The target is the ribbon-helix-helix protein CopG domain-containing protein, with sequence: MKTKSIRIPKDMMDAIELVEKEERIEESTARRKLIRIGFETYTGNLYKQGKITLREAARLLNLSQIETMNLFLDLGIKGNLDASDVLVSLDRFVTK
The starting design is an antibody Fv whose heavy (H:) and light (L:) chains are each numbered sequentially: VH: EVKLDETGGGLVQPGRPMKLSCVASGFTFSDKKMNWVRQSPEKGLEWVAQIKGKSRKYETYYSDSVKGRFTISRDDSKSSVYLQMNNLRAEDMGIYYCTSHDDDDDYWGQGTLVTVSA VL: DVVMTQTPLSLPVSLGDQASISCRSSQSLDPGDGEIDLHWYLQKPGQSPKLLIYKVSNRESGVPDRFSGSGSGTDFTLKISRVEAEDLGVYFCSQSTYFPTTFGGGTKLEIK

Structure prediction before any mutation:
């Protein structure tokens, strides 16, 4: 069974080329980096809309809840923070 | 059944040119990036050159050791990739493989021997 | 360019022994996403290299389960649980996280 190629629009191909050259990484590495950025942004929007919890977002992103909260704050996504999300972050900080 | 078939190797004196060819079959060639990788006893396996497919405008890349002396090219209508090697040196001696590596693919030809001897 | 260092250069074994080959990179092969393009090849005499293990630990189709790969960061290991005669040859690691692809110097697996 052969894997089929996915056609990538010219502007996305140009973006992949930009990342490859700026970071001196292999083309597939650059492609994965851009997909990850898109996935992080998409997941953050689901959280902002209240469609998923911080815990669910962390599971999807394969990150800790603290790492996920920091990522979303860095992206400017404040959304549906609730007391339990804040308490999880504070509890880890305090117990360390 | 994927096959990459290199030809054009042989004995050459230092300073002389040589052209290698590679014919691909058994896979969709048209947008695959293609490489030459060489193998010598002294340096082992060493990437030499890459040429991108049509969607990347056939852009070419070279290792520092061959820049200015080697030229990679392709002809998609013949499913072929070429390596023009000018001003050959003793350190260029080795087995030259035509390769293609992508997320799902790892293809190597059988190699063609380049011997550089005075 | 990323330098790949393999040890040992030669690994004499008896058939049925376990074999372990080490590969070290000059920098982390994780470009920030946890995906490591560290691969292992076997080259038998008179043949081109053949892919055995891709992305650290994934066996290529048709590769026996006595082959296993592991590692992270800069340190990687290929293990063969019970060496058979068909396993003899030269093993190479390679990385393709960074451009250009670079290779280890090879490890010759041979009979004592």
């Amino acid at each position: 069974m052969k894997t089929k190629s996915i056609r990538i629009p010219k502007d996305m191909m140009d973006a992949i080329e930009l990342v490859e050259k700026e970071e001196r990484i292999e083309e597939s590495t650059a492609r994965r980096k851009l997909i990850r950025i898109g996935f992080e942004t998409y997941t953050g929007n689901l959280y902002k809309q209240g469609k998923i919890t911080l815990r669910e977002a962390a599971r999807l992103l394969n990150l800790s809840q603290i790492e996920t909260m920091n990522l979303f704050l860095d992206l400017g996504i404040k959304g549906n923070l609730d007391a339990s999300d804040v308490l999880v972050s504070l509890d880890r900080f305090v117990t360390k | 059944e994927v096959k990459l078939d290199e030809t054009g190797g042989g004995l050459v004196q230092p300073g002389r040119p040589m052209k290698l060819s590679c014919v691909a079959s058994g896979f969709t060639f048209s947008d695959k990036k293609m490489n030459w990788v060489r193998q010598s006893p002294e340096k082992g396996l060493e990437w030499v050159a890459q040429i991108k497919g049509k969607s990347r405008k056939y852009e070419t890349y070279y290792s520092d050791s061959v820049k200015g002396r080697f030229t990679i090219s392709r002809d998609d209508s013949k499913s072929s990739v070429y390596l023009q090697m000018n001003n050959l040196r003793a350190e260029d001696m080795g087995i030259y493989y035509c390769t293609s590596h992508d997320d799902d693919d790892d293809y190597w030809g059988q190699g063609t021997l380049v011997t550089v001897s005075a | 360019d990323v330098v790949m260092t393999q040890t040992p250069l030669s690994l004499p074994v008896s058939l049925g022994d376990q074999a372990s080959i080490s590969c070290r990179s000059s920098q982390s092969l994780d470009p920030g996403d946890g995906e490591i393009d560290l691969h292992w090849y076997l080259q038998k005499p008179g043949q081109s290299p053949k892919l055995l293990i891709y992305k650290v630990s994934n066996r290529e189709s048709g590769v026996p389960d006595r082959f296993s790969g592991s590692g992270s960061g800069t340190d990687f290991t290929l293990k063969i649980s019970r060496v058979e005669a068909e396993d003899l040859g030269v093993y190479f690691c390679s990385q393709s996280t960074y451009f250009p692809t670079t290779f280890g110097g090879g490890t010759k697996l041979e009979i004592k």
Both the structures and the changes in binding described here are outputs of a structure prediction model; none has been measured in an assay.

Trial 1 combines two mutations, H:R56Y in CDR-H2 and L:P100E in CDR-L3. Together they are predicted to weaken binding, and the starting design remains the best design so far. H:Arg56 packs on target Met13 and Glu17 and forms salt bridges with target Glu17, Glu20 and Glu27, whereas L:Pro100 only grazes target Arg24. With both replaced, the model no longer settles on a reliable placement, so no new contacts can be read. Tyrosine has no positive charge to offer the three glutamates, which may account for part of the loss, though the pair is not separated here.

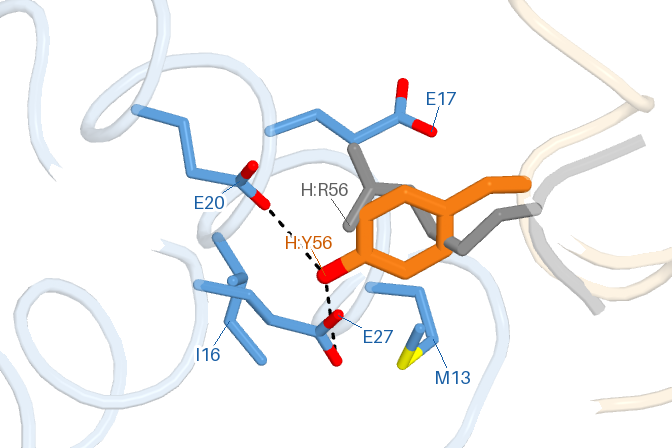
Close-up of H:R56Y with target Met13, Ile16, Glu17, Glu20 and Glu27; the old side chain is gray, the new one orange and the target's residues blue. Throughout, dashed lines are the polar contacts of just the one model drawn; the discussion ignores those that don't recur across predictions.

Trial 2 introduces H:K52R and H:K57S in CDR-H2 with L:Y98H in CDR-L3. Predicted affinity stays about the same, and the mutations are not carried forward. H:Lys52 forms salt bridges with target Glu20 and Glu27; H:Arg52 keeps only the one with Glu20. H:Lys57 sits near target Lys10, a like charge, and H:Ser57 has no steady contact. L:Tyr98 packs on target Ile25, while L:His98 makes only slight contact there, and L:Phe99 loses a backbone hydrogen bond to target Arg24. Arginine's retained positive charge probably helps position 52 tolerate the exchange.

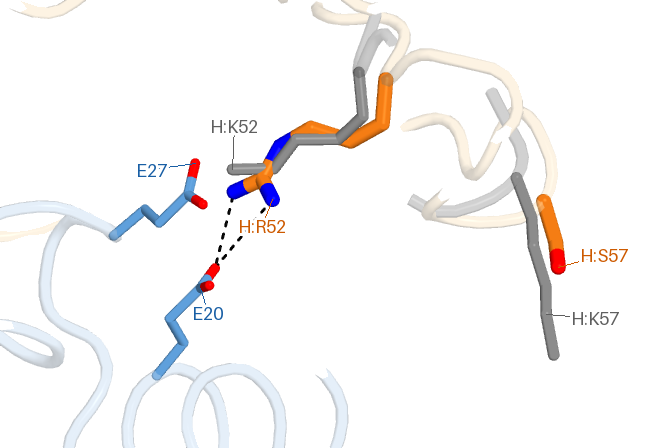
Close-up of H:K52R and H:K57S with target Glu20 and Glu27.

Trial 3 changes three neighbours in CDR-L3: L:S96G, L:T97P and L:P100Y. The set is predicted to diminish binding, so the best design so far stands. Before the change, the backbone of L:Thr97 hydrogen-bonds to target Glu26 and Thr29, L:Ser96 lightly touches the same two residues, and L:Pro100 brushes target Arg24. Afterwards the loop has no dependable predicted position on the target. Proline lacks the backbone N–H that other residues have, so L:T97P may disturb this backbone-bonded stretch, but the trial cannot separate it from its two companions.

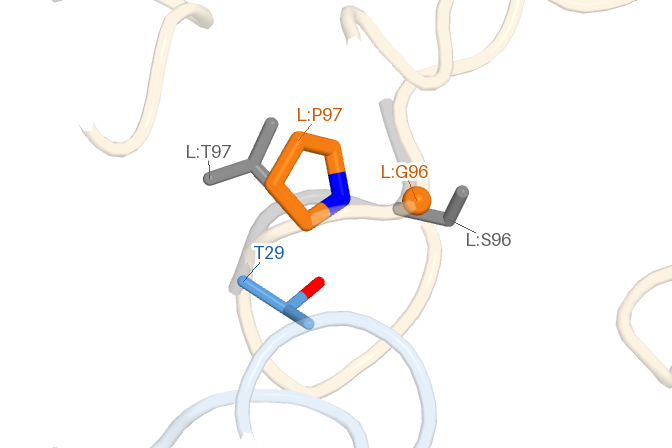
Close-up of L:T97P and L:S96G with target Thr29.

Trial 4 pairs H:R56T in CDR-H2 with L:S96A in CDR-L3. Predicted affinity decreases, and neither mutation is kept. The heavy-chain change replaces a long, positively charged side chain, bridged to target Glu17, Glu20 and Glu27, with a short neutral one. The light-chain change removes a hydroxyl from a residue that makes only light contact with target Glu26 and Thr29. The resulting pose is too uncertain to interpret. Loss of charge at H:56 is a plausible contributor, but this pair alone does not show which mutation matters.

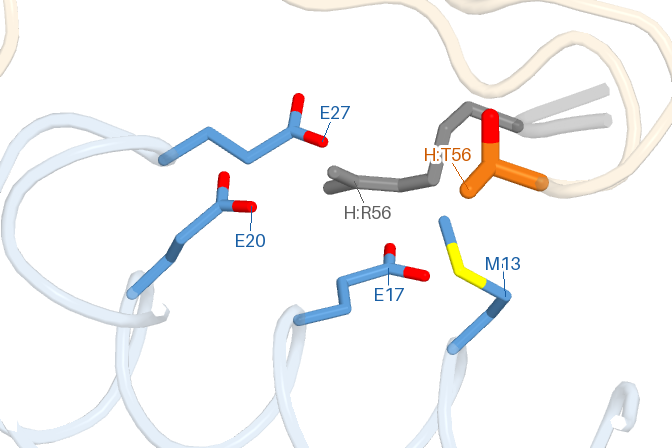
Close-up of H:R56T with target Met13, Glu17, Glu20 and Glu27.

Trial 5 joins H:R56H in CDR-H2 to L:F99E in CDR-L3. This pair is predicted to weaken binding by a large margin, and the best design so far is unchanged. Histidine is smaller than arginine and mostly uncharged at neutral pH, so it is a poor stand-in opposite three glutamates. L:Phe99 packs on target Ile25 and bonds through its backbone to target Arg24; glutamate replaces that aromatic ring with a charged group, ill suited to packing on isoleucine. Both changes may contribute, but no reliable pose remains from which to apportion the loss.

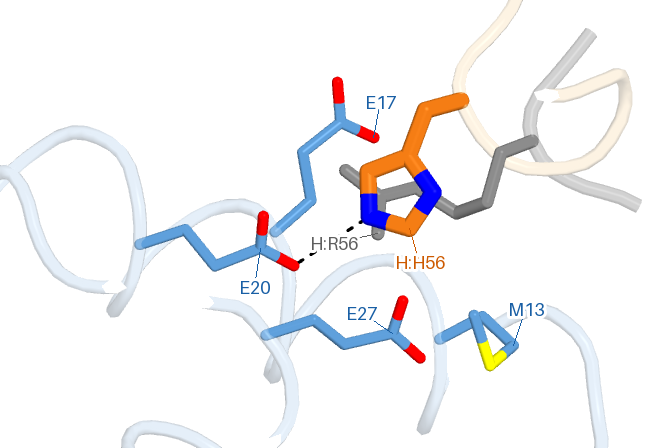
Close-up of H:R56H with target Met13, Glu17, Glu20 and Glu27.

Trial 6 makes a single mutation, H:R56T. On its own it is predicted to weaken binding, and H:Arg56 stays in the best design so far. Here the effect does belong to one position. Threonine is neutral and too short to replace arginine's combination of packing on target Met13 and Glu17 and salt bridges with Glu17, Glu20 and Glu27. The model again fails to place the complex convincingly. The likely reason is the loss of a positive charge facing an acidic patch.

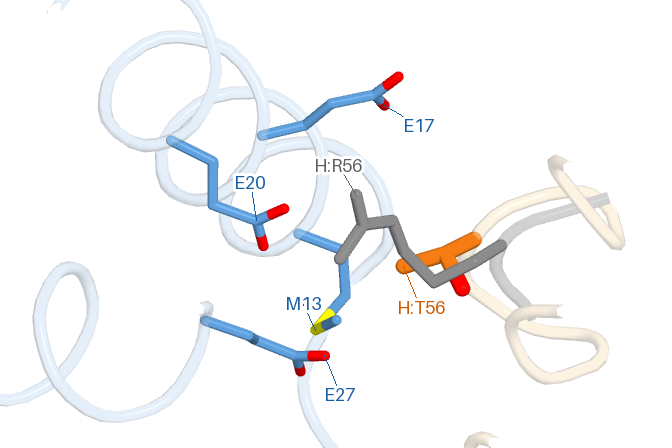
Close-up of H:R56T with target Met13, Glu17, Glu20 and Glu27.

Trial 7 combines H:G26Y in CDR-H1, H:R56I in CDR-H2 and L:D33Y in CDR-L1. The combination is predicted to diminish binding and is set aside. H:Gly26 has no steady target contact, while L:Asp33 forms a salt bridge with target Arg32. At H:56, isoleucine could offer a greasy surface to target Met13 but nothing ionic to the glutamates. No trustworthy contacts survive in the new model. The missing charge at H:56 fits the result, although the other two mutations may also contribute.

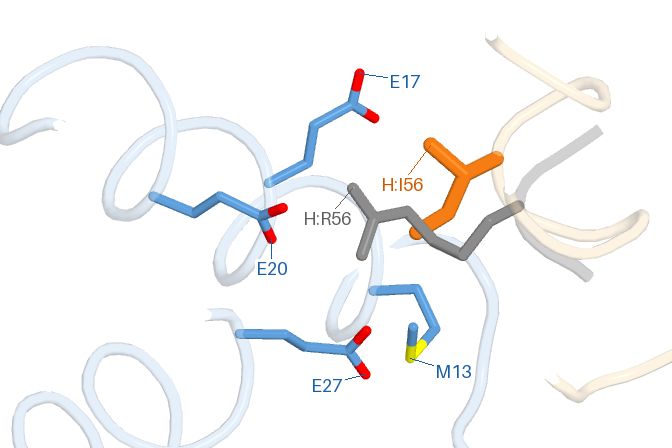
Close-up of H:R56I with target Met13, Glu17, Glu20 and Glu27.

Trial 8 tests H:G26D and H:F27L in CDR-H1 alongside L:S96A in CDR-L3. Binding is predicted to remain about level, and the best design so far is retained. Neither heavy-chain position has a steady target contact before or after the change. L:Ala96 keeps the same light touch on target Glu26 and Thr29 as L:Ser96, suggesting that the serine hydroxyl is not essential here. The one recorded loss is a backbone hydrogen bond from L:Phe99 to target Arg24.

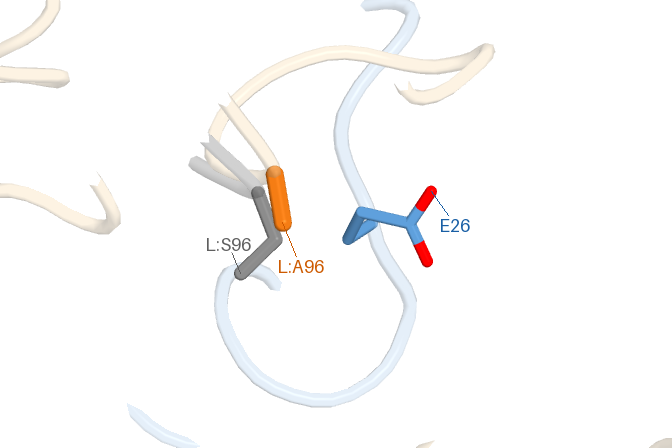
Close-up of L:S96A with target Glu26.

Trial 9 brings together H:F27Q in CDR-H1 and L:F99T in CDR-L3. Predicted affinity decreases, and both original phenylalanines are kept. H:Phe27 does not steadily touch the target, but L:Phe99 packs on target Ile25 and its backbone bonds to target Arg24. Threonine is smaller and has no aromatic ring, so weaker packing on the isoleucine is a reasonable explanation. It remains tentative, because H:F27Q is present too and the new pose is not dependable.

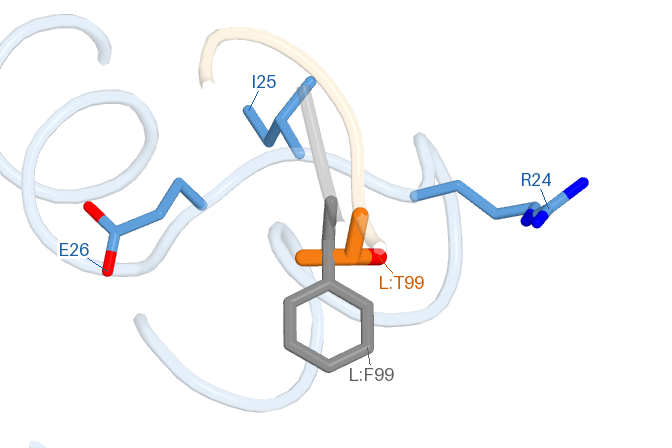
Close-up of L:F99T with target Arg24, Ile25 and Glu26.

Trial 10 applies H:K52R in CDR-H2, L:D33L in CDR-L1 and L:Y98F in CDR-L3. The predicted change in binding is negligible, so nothing is carried forward. H:Arg52 preserves both salt bridges, with target Glu20 and Glu27, and L:Phe98 still packs on target Ile25. L:Leu33 gives up the salt bridge with target Arg32 and packs on target Arg36 instead. Elsewhere, H:Asp102 and H:Asp103 gain salt bridges with target Arg31 and Arg32 respectively, while H:Arg56 loses its packing on Met13 and L:Glu35 its packing on Arg32. These gains and losses may roughly cancel.

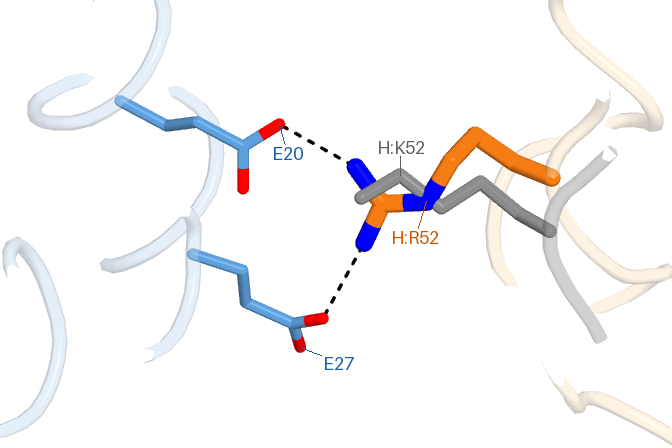
Close-up of H:K52R with target Glu20 and Glu27.

Trial 11 consists of H:D104T in CDR-H3 alone. It is predicted to leave binding much as it was, and the best design so far does not change. H:Asp104 hydrogen-bonds to target Thr3; H:Thr104 has no steady target contact. At the same time, nearby H:Asp102 gains a salt bridge with target Arg31. That new charge pairing may offset the lost hydrogen bond, leaving little net effect.

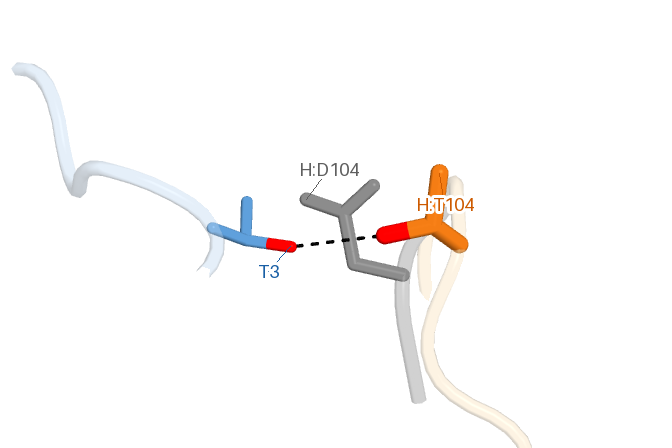
Close-up of H:D104T with target Thr3.

Trial 12 unites H:R56H in CDR-H2 with L:T97K and L:P100F in CDR-L3. These mutations are predicted to weaken binding, and none is adopted. Histidine again replaces the arginine that bridges target Glu17, Glu20 and Glu27. L:Lys97 puts a positive charge where the threonine backbone bonds to target Glu26 and Thr29, in a region that also contains target Arg24 and Arg32. L:Phe100 enlarges a residue that only grazes Arg24. The model gives no firm pose; reduced charge at H:56 may contribute, but the three effects cannot be divided.

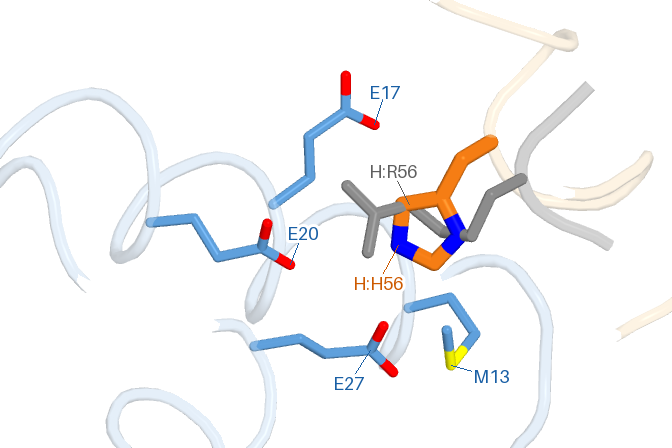
Close-up of H:R56H with target Met13, Glu17, Glu20 and Glu27.

Trial 13 makes one change, H:K33N in CDR-H1. It is predicted to strengthen binding, and the mutated design becomes the best design so far. H:Lys33 makes only slight contact with target Glu26 and Glu27, whereas H:Asn33 hydrogen-bonds to Glu27. L:Pro31 and L:Asp33 also gain packing on target Lys33, although H:Arg56 now lies near the like-charged target Lys21. The shorter, polar asparagine seems to suit this spot better than lysine, despite the acidic neighbours.

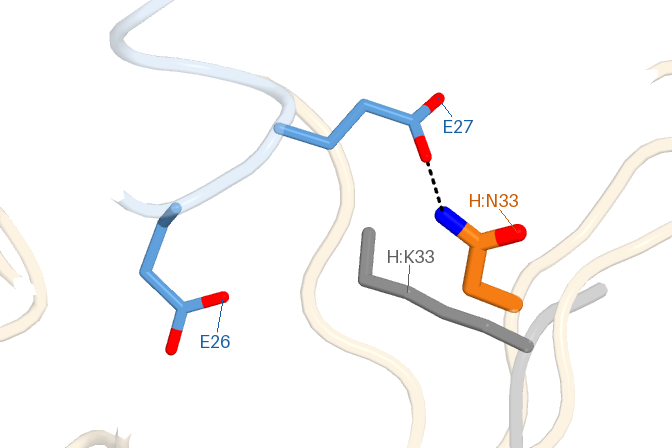
Close-up of H:K33N with target Glu26 and Glu27.

Trial 14 adds L:D33A in CDR-L1 and L:T97D in CDR-L3. Predicted affinity increases, and both mutations join H:K33N in the best design so far. L:Asp33 gives up its salt bridge with target Arg32, but L:Ala33 packs on Arg32 and Lys33. L:Asp97 keeps the backbone bond to target Glu26, hydrogen-bonds to and packs on Thr29, and forms a new salt bridge with Arg32. In exchange, L:Pro31 loses its packing on Lys33, and L:Glu35 loses its contacts with Arg32. A negative charge at L:97 facing Arg32 may help, but the gain belongs to the pair.

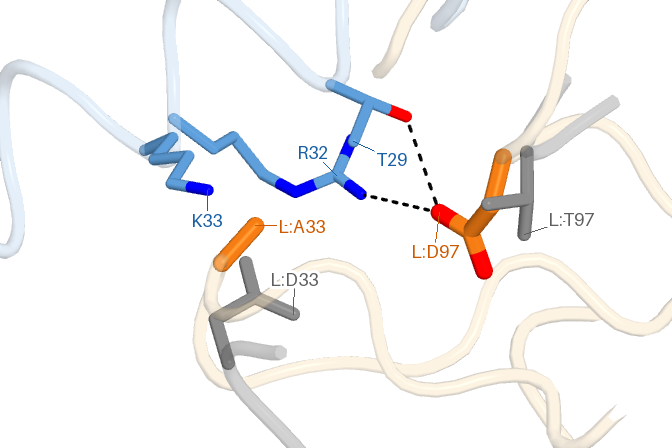
Close-up of L:T97D and L:D33A with target Thr29, Arg32 and Lys33.

Trial 15 pairs H:R56N in CDR-H2 with L:Y98S in CDR-L3. The pair is predicted to diminish binding severely, and the best design so far is left intact. Asparagine is polar but neutral, so it cannot replace arginine's salt bridges with target Glu17, Glu20 and Glu27. Serine removes the aromatic ring that packs on target Ile25. Losing charge at one site and hydrophobic surface at the other could together explain the size of the drop, although no reliable pose is available to confirm it.

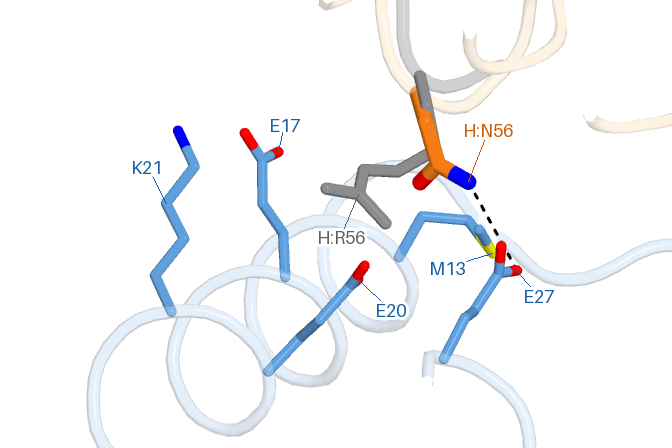
Close-up of H:R56N with target Met13, Glu17, Glu20, Lys21 and Glu27.

Trial 16 alters two adjacent CDR-H2 residues, H:S55T and H:R56P. They are predicted to weaken binding, and the best design so far is kept. This time the new contacts can be read. H:Thr55 and H:Pro56 both pack on target Lys10 and Met13, and H:Asp104 gains packing on target Thr3. What disappears is every salt bridge from H:56 to the glutamates. The added packing apparently does not compensate for that lost charge, though H:S55T may also play a part.

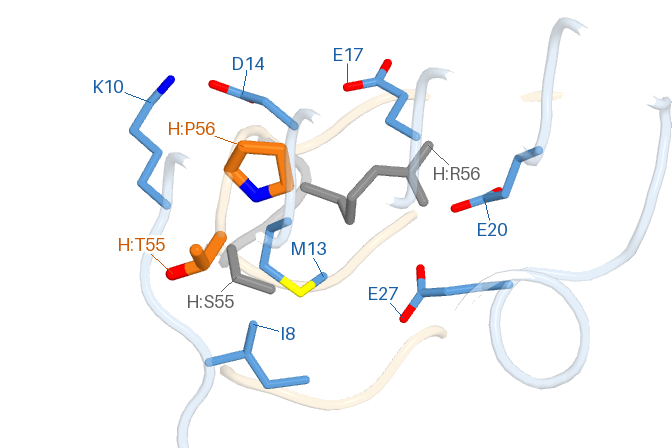
Close-up of H:R56P and H:S55T with target Ile8, Lys10, Met13, Asp14, Glu17, Glu20 and Glu27.

Trial 17 combines L:P31V and L:D37A in CDR-L1 with L:Y54S in the light-chain framework. The trio is predicted to boost binding and is carried forward. L:Val31 keeps the backbone hydrogen bond to target Lys33 but loses proline's packing on Thr29. L:Ala37 gives up a salt bridge with target Arg32 and barely reaches it or Thr29. L:54 has no steady target contact in either form, while L:Lys55 gains packing on Arg32. On balance these contacts do not explain the improvement, and no single mutation can be credited.

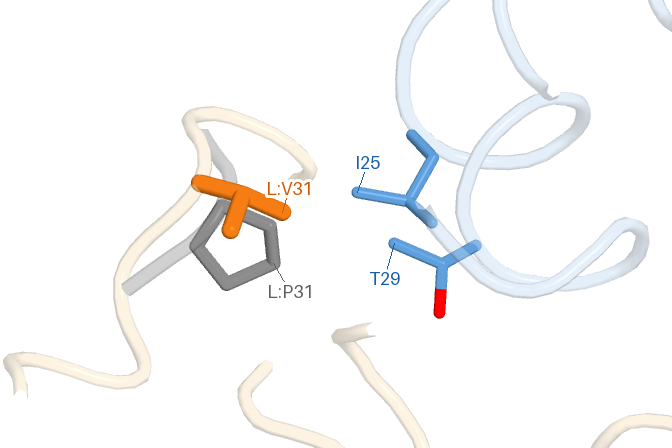
Close-up of L:P31V with target Ile25 and Thr29.

The design from trial 17 is the overall best, predicted to bind far more strongly than the start, with moderate confidence in its interface. It carries H:K33N, L:P31V, L:D33A, L:D37A, L:Y54S and L:T97D: VH: EVKLDETGGGLVQPGRPMKLSCVASGFTFSDKNMNWVRQSPEKGLEWVAQIKGKSRKYETYYSDSVKGRFTISRDDSKSSVYLQMNNLRAEDMGIYYCTSHDDDDDYWGQGTLVTVSA VL: DVVMTQTPLSLPVSLGDQASISCRSSQSLDVGAGEIALHWYLQKPGQSPKLLISKVSNRESGVPDRFSGSGSGTDFTLKISRVEAEDLGVYFCSQSDYFPTTFGGGTKLEIK

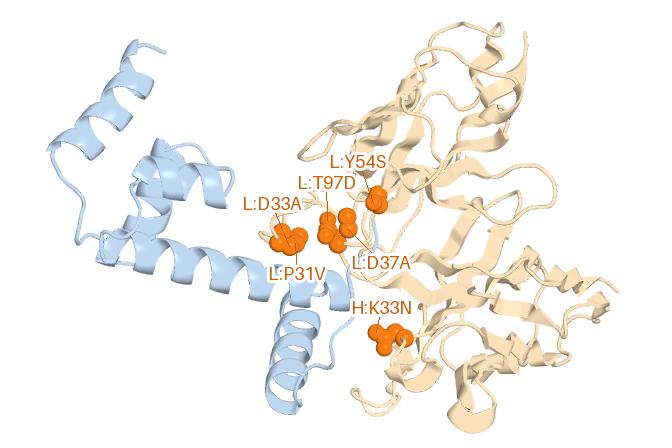
The whole final complex, with the target pale blue, the binder pale orange and the side chains that differ from the start shown as orange spheres.

Taken together, the predictions favor a binder that matches the target's charges and keeps aromatic packing at its loop. The clearest requirement is arginine at H:56, facing target Glu17, Glu20 and Glu27. Tyrosine, threonine, histidine, isoleucine, asparagine and proline all accompany weaker predicted binding, and threonine does so alone. A positive residue also suits H:52, where lysine and arginine perform similarly. At H:33, however, asparagine is favored over lysine, so acidic neighbours do not make every added positive charge useful.

Opposite the target's basic residues, the final model places H:Asp102 against Arg31, H:Asp103 against Arg31 and Arg32, and L:Asp97 against Arg32. Acidic side chains are therefore reasonable there, although the two heavy-chain positions are never mutated and L:T97D is tested only with L:D33A. More acid is not always better: L:33 tolerates leucine and appears in an improved design as alanine, and L:D37A belongs to another improved set.

Around target Ile25, the predictions favor phenylalanine at L:99 and an aromatic residue such as tyrosine or phenylalanine at L:98. Polar or charged replacements at L:99 are best avoided, as is serine at L:98, but each was tried only beside another mutation. Histidine at L:98 is tolerated within a neutral set. Proline and lysine at L:97, and substitutions of L:Pro100, also appear only in weakened combinations, so caution there is sensible rather than proven.